The starting design was a 124-residue nanobody modelled against an anti-anti-sigma factor from the Bacteroidota/Chlorobiota group.

Target sequence: MEFKTENIELNGQTFTSVILDDESPGLSKLSELKQIILEKLETGQKFIAIDLGSVSNMNSSGLGILISCLKSVKEFQGEFVLLNPCDKLRHIFQITKLDSVFNII

Starting design: QVQLVESGGGLVQAGGSLTLSCVASGRTFSIVAMGWFRQAPGKEREFVAAIYIEVDHINYADSVKGRFTISRDDAKNTVYLQMNSLKPEETAVYYCAAWDFGIGSPVGTIYHYWGQGTQVTVSS

Backbone model:
Amino acid sequence: MEFKTENIELNGQTFTSVILDDESPGLSKLSELKQIILEKLETGQKFIAIDLGSVSNMNSSGLGILISCLKSVKEFQGEFVLLNPCDKLRHIFQITKLDSVFNII
Amino acid sequence: QVQLVESGGGLVQAGGSLTLSCVASGRTFSIVAMGWFRQAPGKEREFVAAIYIEVDHINYADSVKGRFTISRDDAKNTVYLQMNSLKPEETAVYYCAAWDFGIGSPVGTIYHYWGQGTQVTVSS
Repeated sequence: MEFKTENIELNGQTFTSVILDDESPGLSKLSELKQIILEKLETGQKFIAIDLGSVSNMNSSGLGILISCLKSVKEFQGEFVLLNPCDKLRHIFQITKLDSVFNII
Repeated sequence: QVQLVESGGGLVQAGGSLTLSCVASGRTFSIVAMGWFRQAPGKEREFVAAIYIEVDHINYADSVKGRFTISRDDAKNTVYLQMNSLKPEETAVYYCAAWDFGIGSPVGTIYHYWGQGTQVTVSS
């Protein structure tokens, strides 16, 4: 039981939201998150969200794992959304230009 | 380690075109983005364009939108920058850079590998 999940509604579509409850997730934690997302995709859950509400920082390798998650969801013809980033994390997305890559709510 | 080698720079008249190439070699499997930056004499290095390889997303600096095109040949591990309608103020050394997600770096910079640069000179 590494990650809590819940169903949420976005634009009339049910998403599986995976909650990342680590303030500064490292490569190991994010690699586990990637594996969970792959398992959900393989069982037919194509609408994936990651709840970033507890995250206050993320380094460049963590950002790269998020891109890898997006790639996997797109390969399964799904949608990938990042939820609830705090202002600091939103700023990180802006300065790395990832705010145009990800769908952030 | 990743090595980046730029080519295609040179002298061109204003309104002209050039295509820059950047060949990546070495351990490229963890490269998620490649981009172009430029630095004019006495100025800070500035972003020009980037391609996010695994998600087919491209970003441009506002100053080059519609005139520059970034593209990639996956088979050659090569990124190109087609520069059209060049202006004299775009005279600079152009650098290729790569983001390696296997290297954790602090907030503010994600590009870990840099080429030697190629000079572009746009004459009036």

All structures and binding outcomes were computed, and none was measured. Residues are numbered sequentially along each chain, not by an antibody scheme.

The binder sat on a largely helical surface. In CDR2, Tyr52 lay against target Leu98 and Val101, Glu54 and Val55 met the helix around target Lys71, and His57 and Asn59 hydrogen-bonded to target Ser100. In CDR3, Trp99 covered target Ser60, Leu63, Gly64, Ile67 and Leu98, while the following stretch reached target Ser60, Ile92 and Thr96. Framework Phe47 rested against target Lys97.

## Variant 1: H57N and I103S

For the H57N/I103S variant, predicted binding deteriorated. Binder His57 had hydrogen-bonded to target Ser100 and touched Val101, while the backbone of binder Ile103 had bonded to target Ser60. The variant could not be placed reliably, leaving the responsible substitution unknown. The starting design remained the parent sequence.

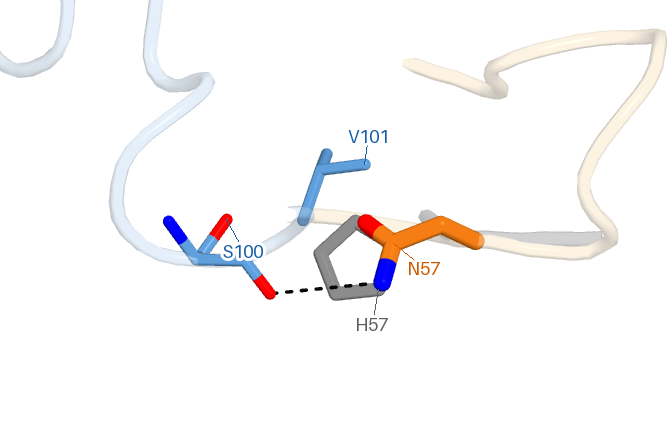
H57N beside target Ser100 and Val101, with the old side chain in gray, the new one in orange and target residues in blue. These views use one predicted model apiece and draw its polar contacts as dashes; the description keeps to bonds found in a majority of the models.

## Variant 2: Y52V, N59Y and I103N

When Y52V, N59Y and I103N were applied, modelled binding was about unchanged. Binder Val52 touched target Ile67 in place of Thr96, Leu98 and Val101. Binder Tyr59 leaned on target Lys97, giving up hydrogen bonds to Lys97 and Ser100, and binder Asn103 added a backbone bond to target Ser61. Gains and losses may have cancelled, and the parent sequence was kept.

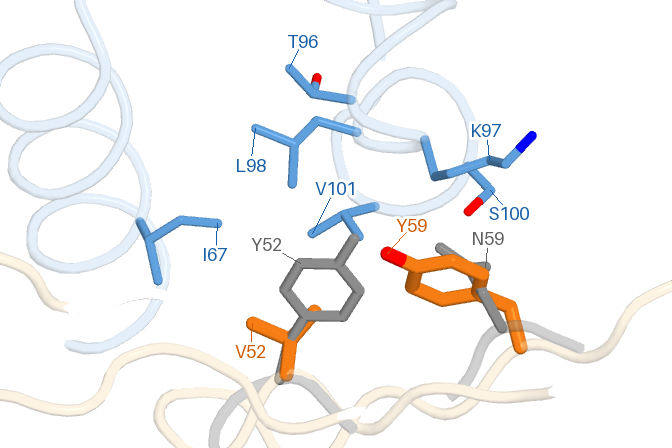
Y52V and N59Y near target Ile67, Thr96, Lys97, Leu98, Ser100 and Val101.

## Variant 3: V55T, S105H and G108N

Together, V55T, S105H and G108N were predicted to be strongly detrimental relative to the parent sequence. Binder Val55 had nestled against target Ile67, Leu70 and Lys71, binder Ser105 had hydrogen-bonded to target Ser60, and binder Gly108 had grazed target Ile95. Polarity at a nonpolar contact or bulk in CDR3 could have been responsible, but no dependable complex emerged to distinguish them. The variant was dropped.

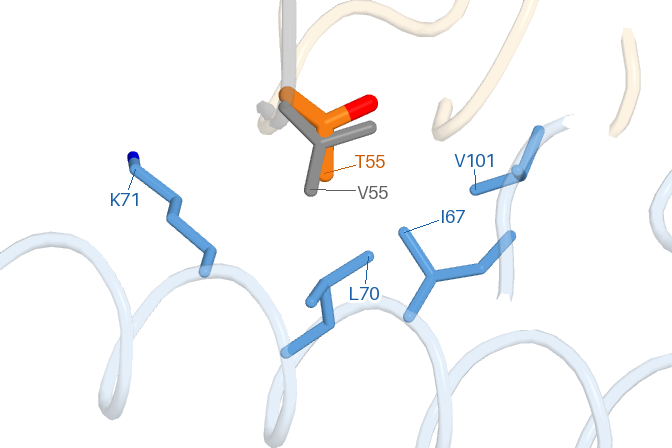
V55T among target Ile67, Leu70, Lys71 and Val101.

## Variant 4: Y52A and W99M

Computation gave much weaker binding for Y52A with W99M. The binder's original rings had together covered a hydrophobic patch including target Leu63, Ile67, Leu98 and Val101. Smaller side chains plausibly left it poorly filled, although the variant's placement was too uncertain to show this. Neither substitution was kept.

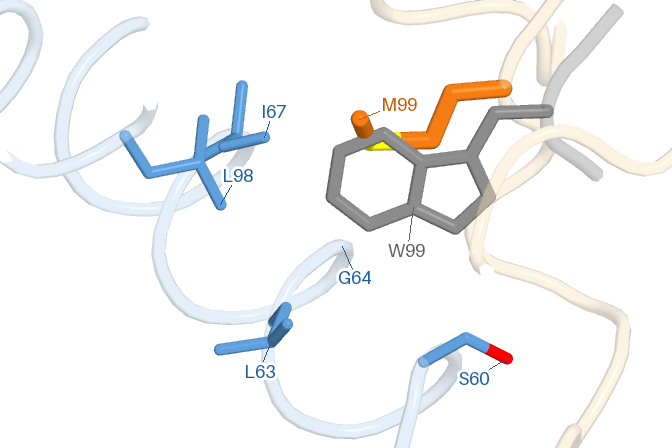
W99M facing target Ser60, Leu63, Gly64, Ile67 and Leu98.

## Variant 5: E54L and F101P

Variant E54L/F101P gave a predicted affinity gain. Binder Leu54 retained contact with target Lys71 and also reached Ile67, a suitable partner for a nonpolar side chain. Binder Pro101 stayed against target Gly64 and added a backbone hydrogen bond to Ser61, perhaps while stiffening CDR3.

Binder Trp99 gained a bond to target Ser60 as binder Ile103 lost its own. Binder Val55 left target Ile67, and binder Asn59 lost its bond to target Lys97. The variant became the parent sequence, with the credit unresolved between its substitutions.

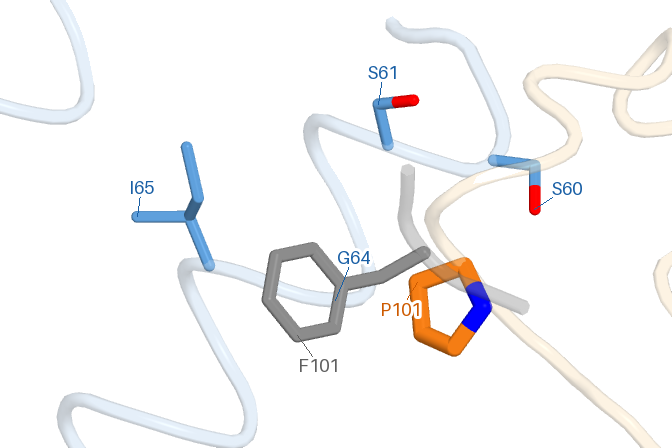
F101P near target Ser60, Ser61, Gly64 and Ile65.

## Variant 6: G104A and S105T

For the G104A/S105T variant, predicted binding improved. Binder Gly104 had brushed target Ser60 and Ser61, whereas Ala104 made no persistent contact. Binder Thr105 only grazed target Ser60, lacking the serine's backbone hydrogen bond. The contacts did not explain the gain, though reduced loop flexibility was one possibility. Both substitutions entered the parent sequence.

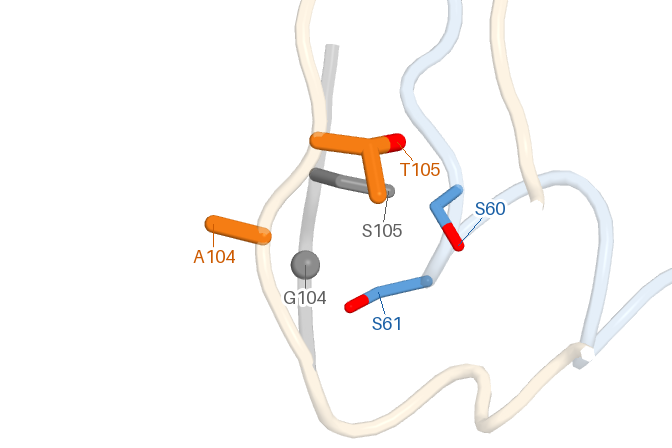
G104A and S105T beside target Ser60 and Ser61.

## Variant 7: H57V and W99L

When H57V and W99L were applied, modelled binding weakened sharply. Neither new side chain could reproduce the hydrogen bonds from binder His57 to target Ser100 or from binder Trp99 to target Ser60, and leucine offered less surface than the indole ring. These were likely reasons only, since no reliable arrangement was found. The parent sequence stood.

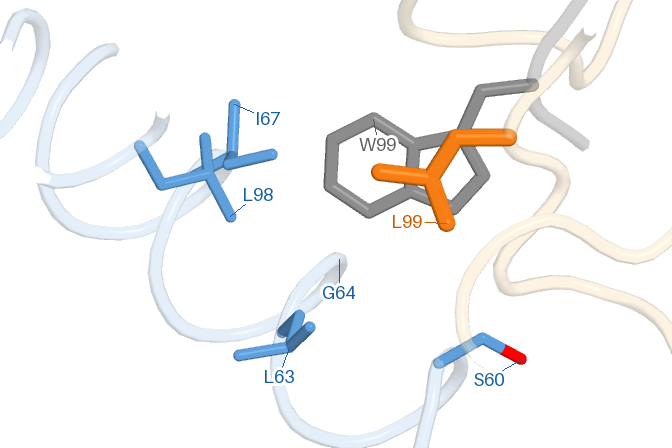
W99L opposite target Ser60, Leu63, Gly64, Ile67 and Leu98.

## Variant 8: Y52F and I110L

Y52F with I110L was predicted to be detrimental relative to the parent sequence. Lacking the hydroxyl, binder Phe52 exchanged a hydrogen bond to the target Lys97 backbone for packing against that residue. Binder Leu110 kept target Thr96 and added Ser60. Hydrogen bonds from binder Asn59 to target Ser100 and from binder Trp99 to target Ser60 disappeared, possibly outweighing new CDR3 backbone bonds to the latter. The pair was not carried forward.

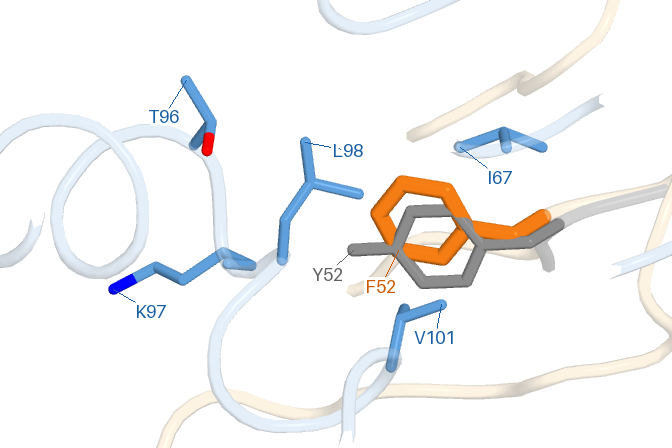
Y52F among target Ile67, Thr96, Lys97, Leu98 and Val101.

## Variant 9: L54N and P101Q

Variant L54N/P101Q gave a large predicted affinity loss. Binder Asn54 still met target Lys71 but no longer Ile67, and binder Gln101 stayed on target Gly64 without the backbone bond to Ser61. These same contacts had appeared in variant 5, which suggested that at least one mattered. The parent sequence was retained.

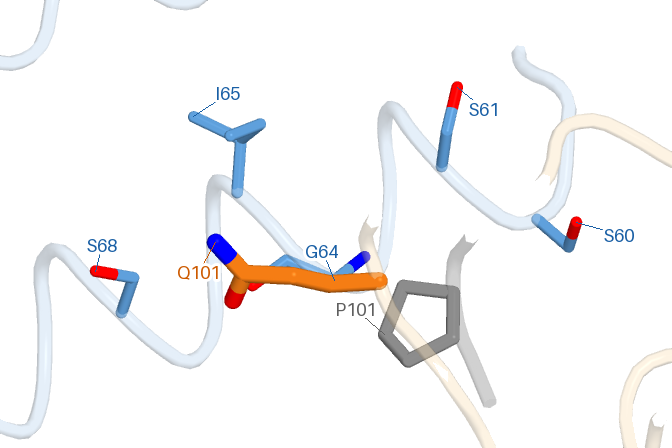
P101Q near target Ser60, Ser61, Gly64, Ile65 and Ser68.

## Variant 10: W99Y, D100Y and I110Y

With W99Y, D100Y and I110Y in the binder, expected binding fell steeply. Binder Trp99 had covered the hydrophobic patch, Asp100 had skimmed target Ser60, and binder Ile110 had rested on target Thr96. The tyrosines may have fitted the patch poorly or crowded the loop, but the model settled on no trustworthy complex. The variant was discarded.

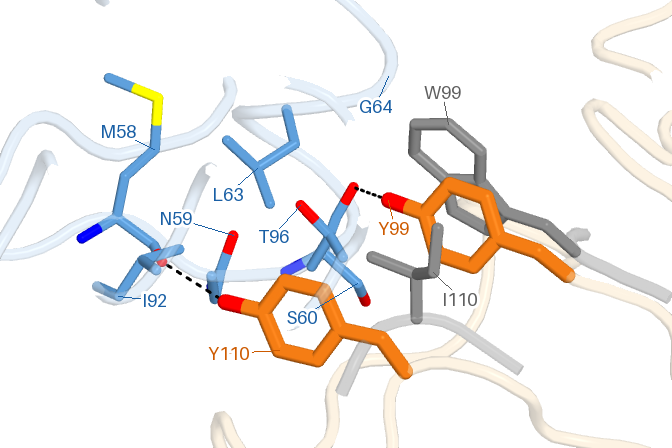
W99Y and I110Y with target residues including Ser60, Leu63, Gly64, Ile92 and Thr96.

## Variant 11: Y52F and V107P

Variant Y52F/V107P showed a gain in predicted affinity. Binder Phe52 again lay against target Lys97, Leu98 and Val101 without the tyrosine's hydrogen bond. Binder Pro107 lacked the valine's steady contact with target Ile92, while binder Val55 regained target Ile67. Because Y52F had also appeared in variant 8, the opposite outcomes pointed to the accompanying substitutions, with proline perhaps helping to shape CDR3. This variant became the parent sequence.

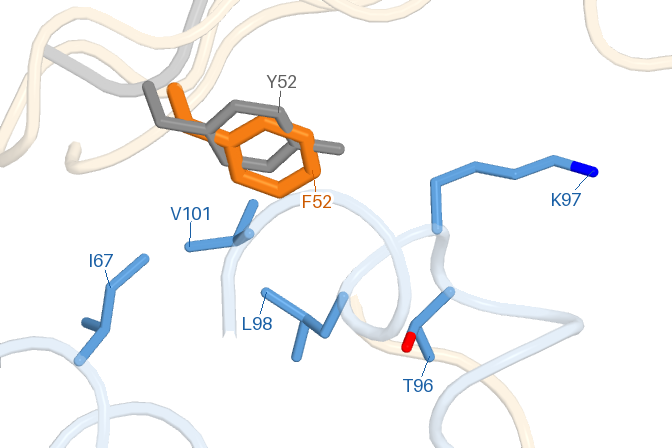
Y52F beside target Ile67, Thr96, Lys97, Leu98 and Val101.

## Variant 12: H57N and D100G

With H57N and D100G in the binder, expected binding went down markedly. Binder Asn57 preserved the hydrogen bonds to target Ser100 but not the histidine's packing against it. Binder Gly100 lost a marginal contact with target Ser60, as binder Thr105 ceased to pack there, and the backbone bond to target Ser61 shifted from binder Pro101 to Gly102. Loss of the ring, a looser CDR3 or both could have been responsible. The parent sequence was kept.

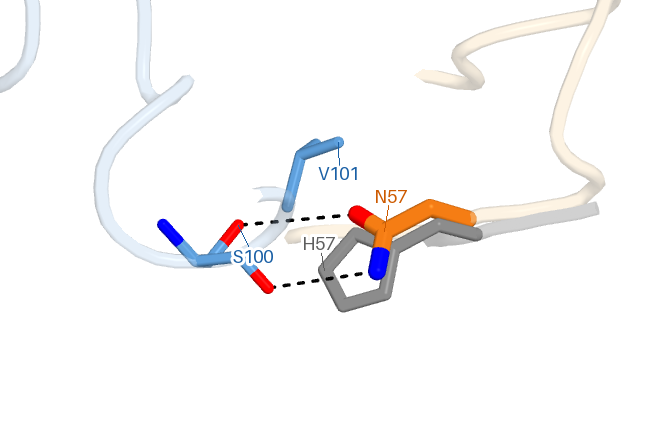
H57N next to target Ser100 and Val101.

## Variant 13: V55I and H57Q

For the V55I/H57Q variant, predicted binding deteriorated greatly. The larger binder Ile55 reached target Val101 but lost the backbone hydrogen bond to Lys74. Binder Gln57 still bonded to the backbone of target Ser100 but lost the histidine's other contacts with that serine. Binder Phe52 also left target Lys97, although binder Asn59 regained a bond there. CDR2 appeared sensitive to small changes in shape, and neither substitution was adopted.

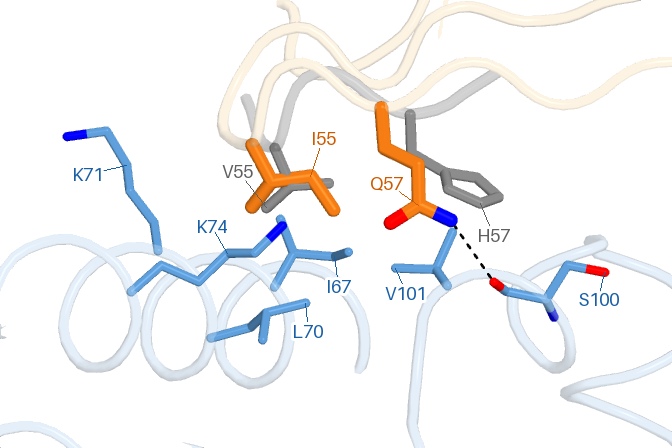
V55I and H57Q near target Ile67, Leu70, Lys71, Lys74, Ser100 and Val101.

## Variant 14: G108E, I110L and H112Q

Together, G108E, I110L and H112Q were predicted to be beneficial relative to the parent sequence. Binder Glu108 lay against target Ile95, which glycine had only grazed, and binder Leu110 touched target Ser60 as well as Thr96. Binder Gln112 hydrogen-bonded to target Ser60, whereas histidine had made no lasting contact.

The backbones of binder Ala104 and Thr105 also bonded to target Ser61 and Ser60, respectively, and the bond from binder Trp99 moved to the target Ser60 backbone. This fuller network plausibly explained the gain, and all three substitutions entered the parent sequence.

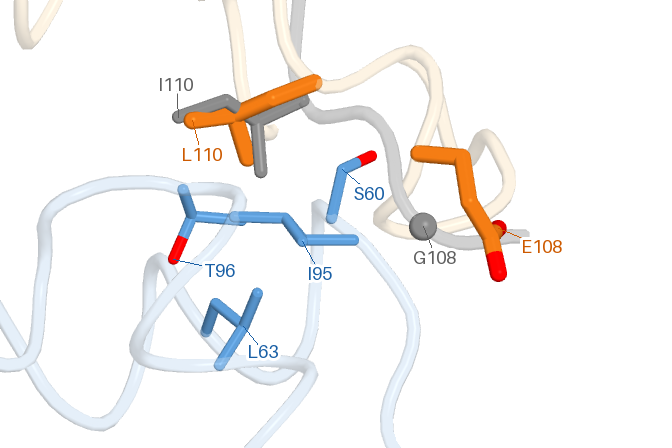
G108E and I110L near target Ser60, Leu63, Ile95 and Thr96.

## Variant 15: L54I and I103V

Computation gave essentially unaltered binding for L54I with I103V. Binder Ile54 kept target Ile67 and Lys71 and added Ser68, and binder Phe52 also reached target Ile67. Binder Val103 preserved the backbone bond to target Ser60. These aliphatic exchanges seemed tolerated but offered no clear advantage, so the parent sequence stayed.

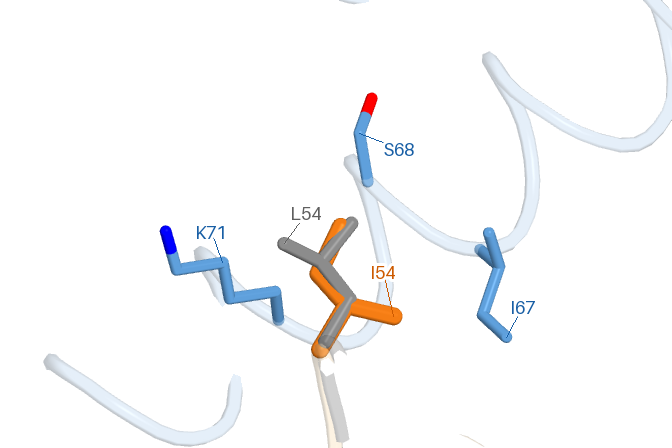
L54I facing target Ile67, Ser68 and Lys71.

## Variant 16: L54E and E108G

Variant L54E/E108G gave a predicted affinity loss. Binder Glu54 formed a salt bridge with target Lys71 but gave up Ile67, and binder Gly108 scarcely reached target Ile95. Binder Trp99 and Gln112 lost their hydrogen bonds to target Ser60, and binder Phe52 left target Lys97. The charge pair apparently did not compensate, and the parent sequence was retained.

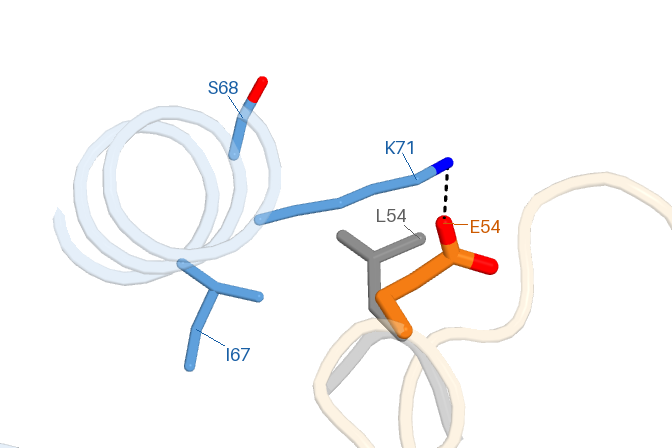
L54E facing target Ile67, Ser68 and Lys71.

## Final design and target preferences

The best design overall was variant 14: QVQLVESGGGLVQAGGSLTLSCVASGRTFSIVAMGWFRQAPGKEREFVAAIFILVDHINYADSVKGRFTISRDDAKNTVYLQMNSLKPEETAVYYCAAWDPGIATPPETLYQYWGQGTQVTVSS

It carried Y52F, E54L, F101P, G104A, S105T, V107P, G108E, I110L and H112Q. Its interface was modelled with confidence, and its predicted binding was far better than that of the starting design.

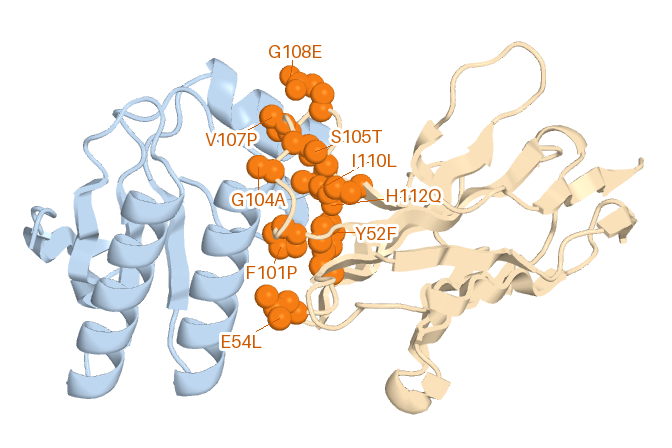
The final complex, with the target in pale blue, the binder in pale orange and side chains that differ from the start as orange spheres.

The predictions favored broad nonpolar cover of target Leu63, Ile67, Leu70, Leu98 and Val101. On the binder, this meant tryptophan at 99, an aromatic ring at 52 (although valine was tolerated in one combination), valine at 55, and leucine or isoleucine at 54. Binder His57 supplied both packing and hydrogen bonds at target Ser100, supported by binder Asn59.

They also favored a CDR3 that presented its backbone and Gln112 to target Ser60 and Ser61. Binder Pro101, Ala104, Thr105 and Pro107 may have helped hold that shape, and in the final model binder Pro107, Glu108 and Leu110 lay against target Ile92, Ile95 and Thr96, respectively.

The predictions disfavored every variant that replaced binder Trp99, His57, Val55 or Asp100, or that exchanged Leu54 for a polar residue, even one forming a salt bridge. Since substitutions always came in groups, these preferences were better supported for the combinations than for any single position.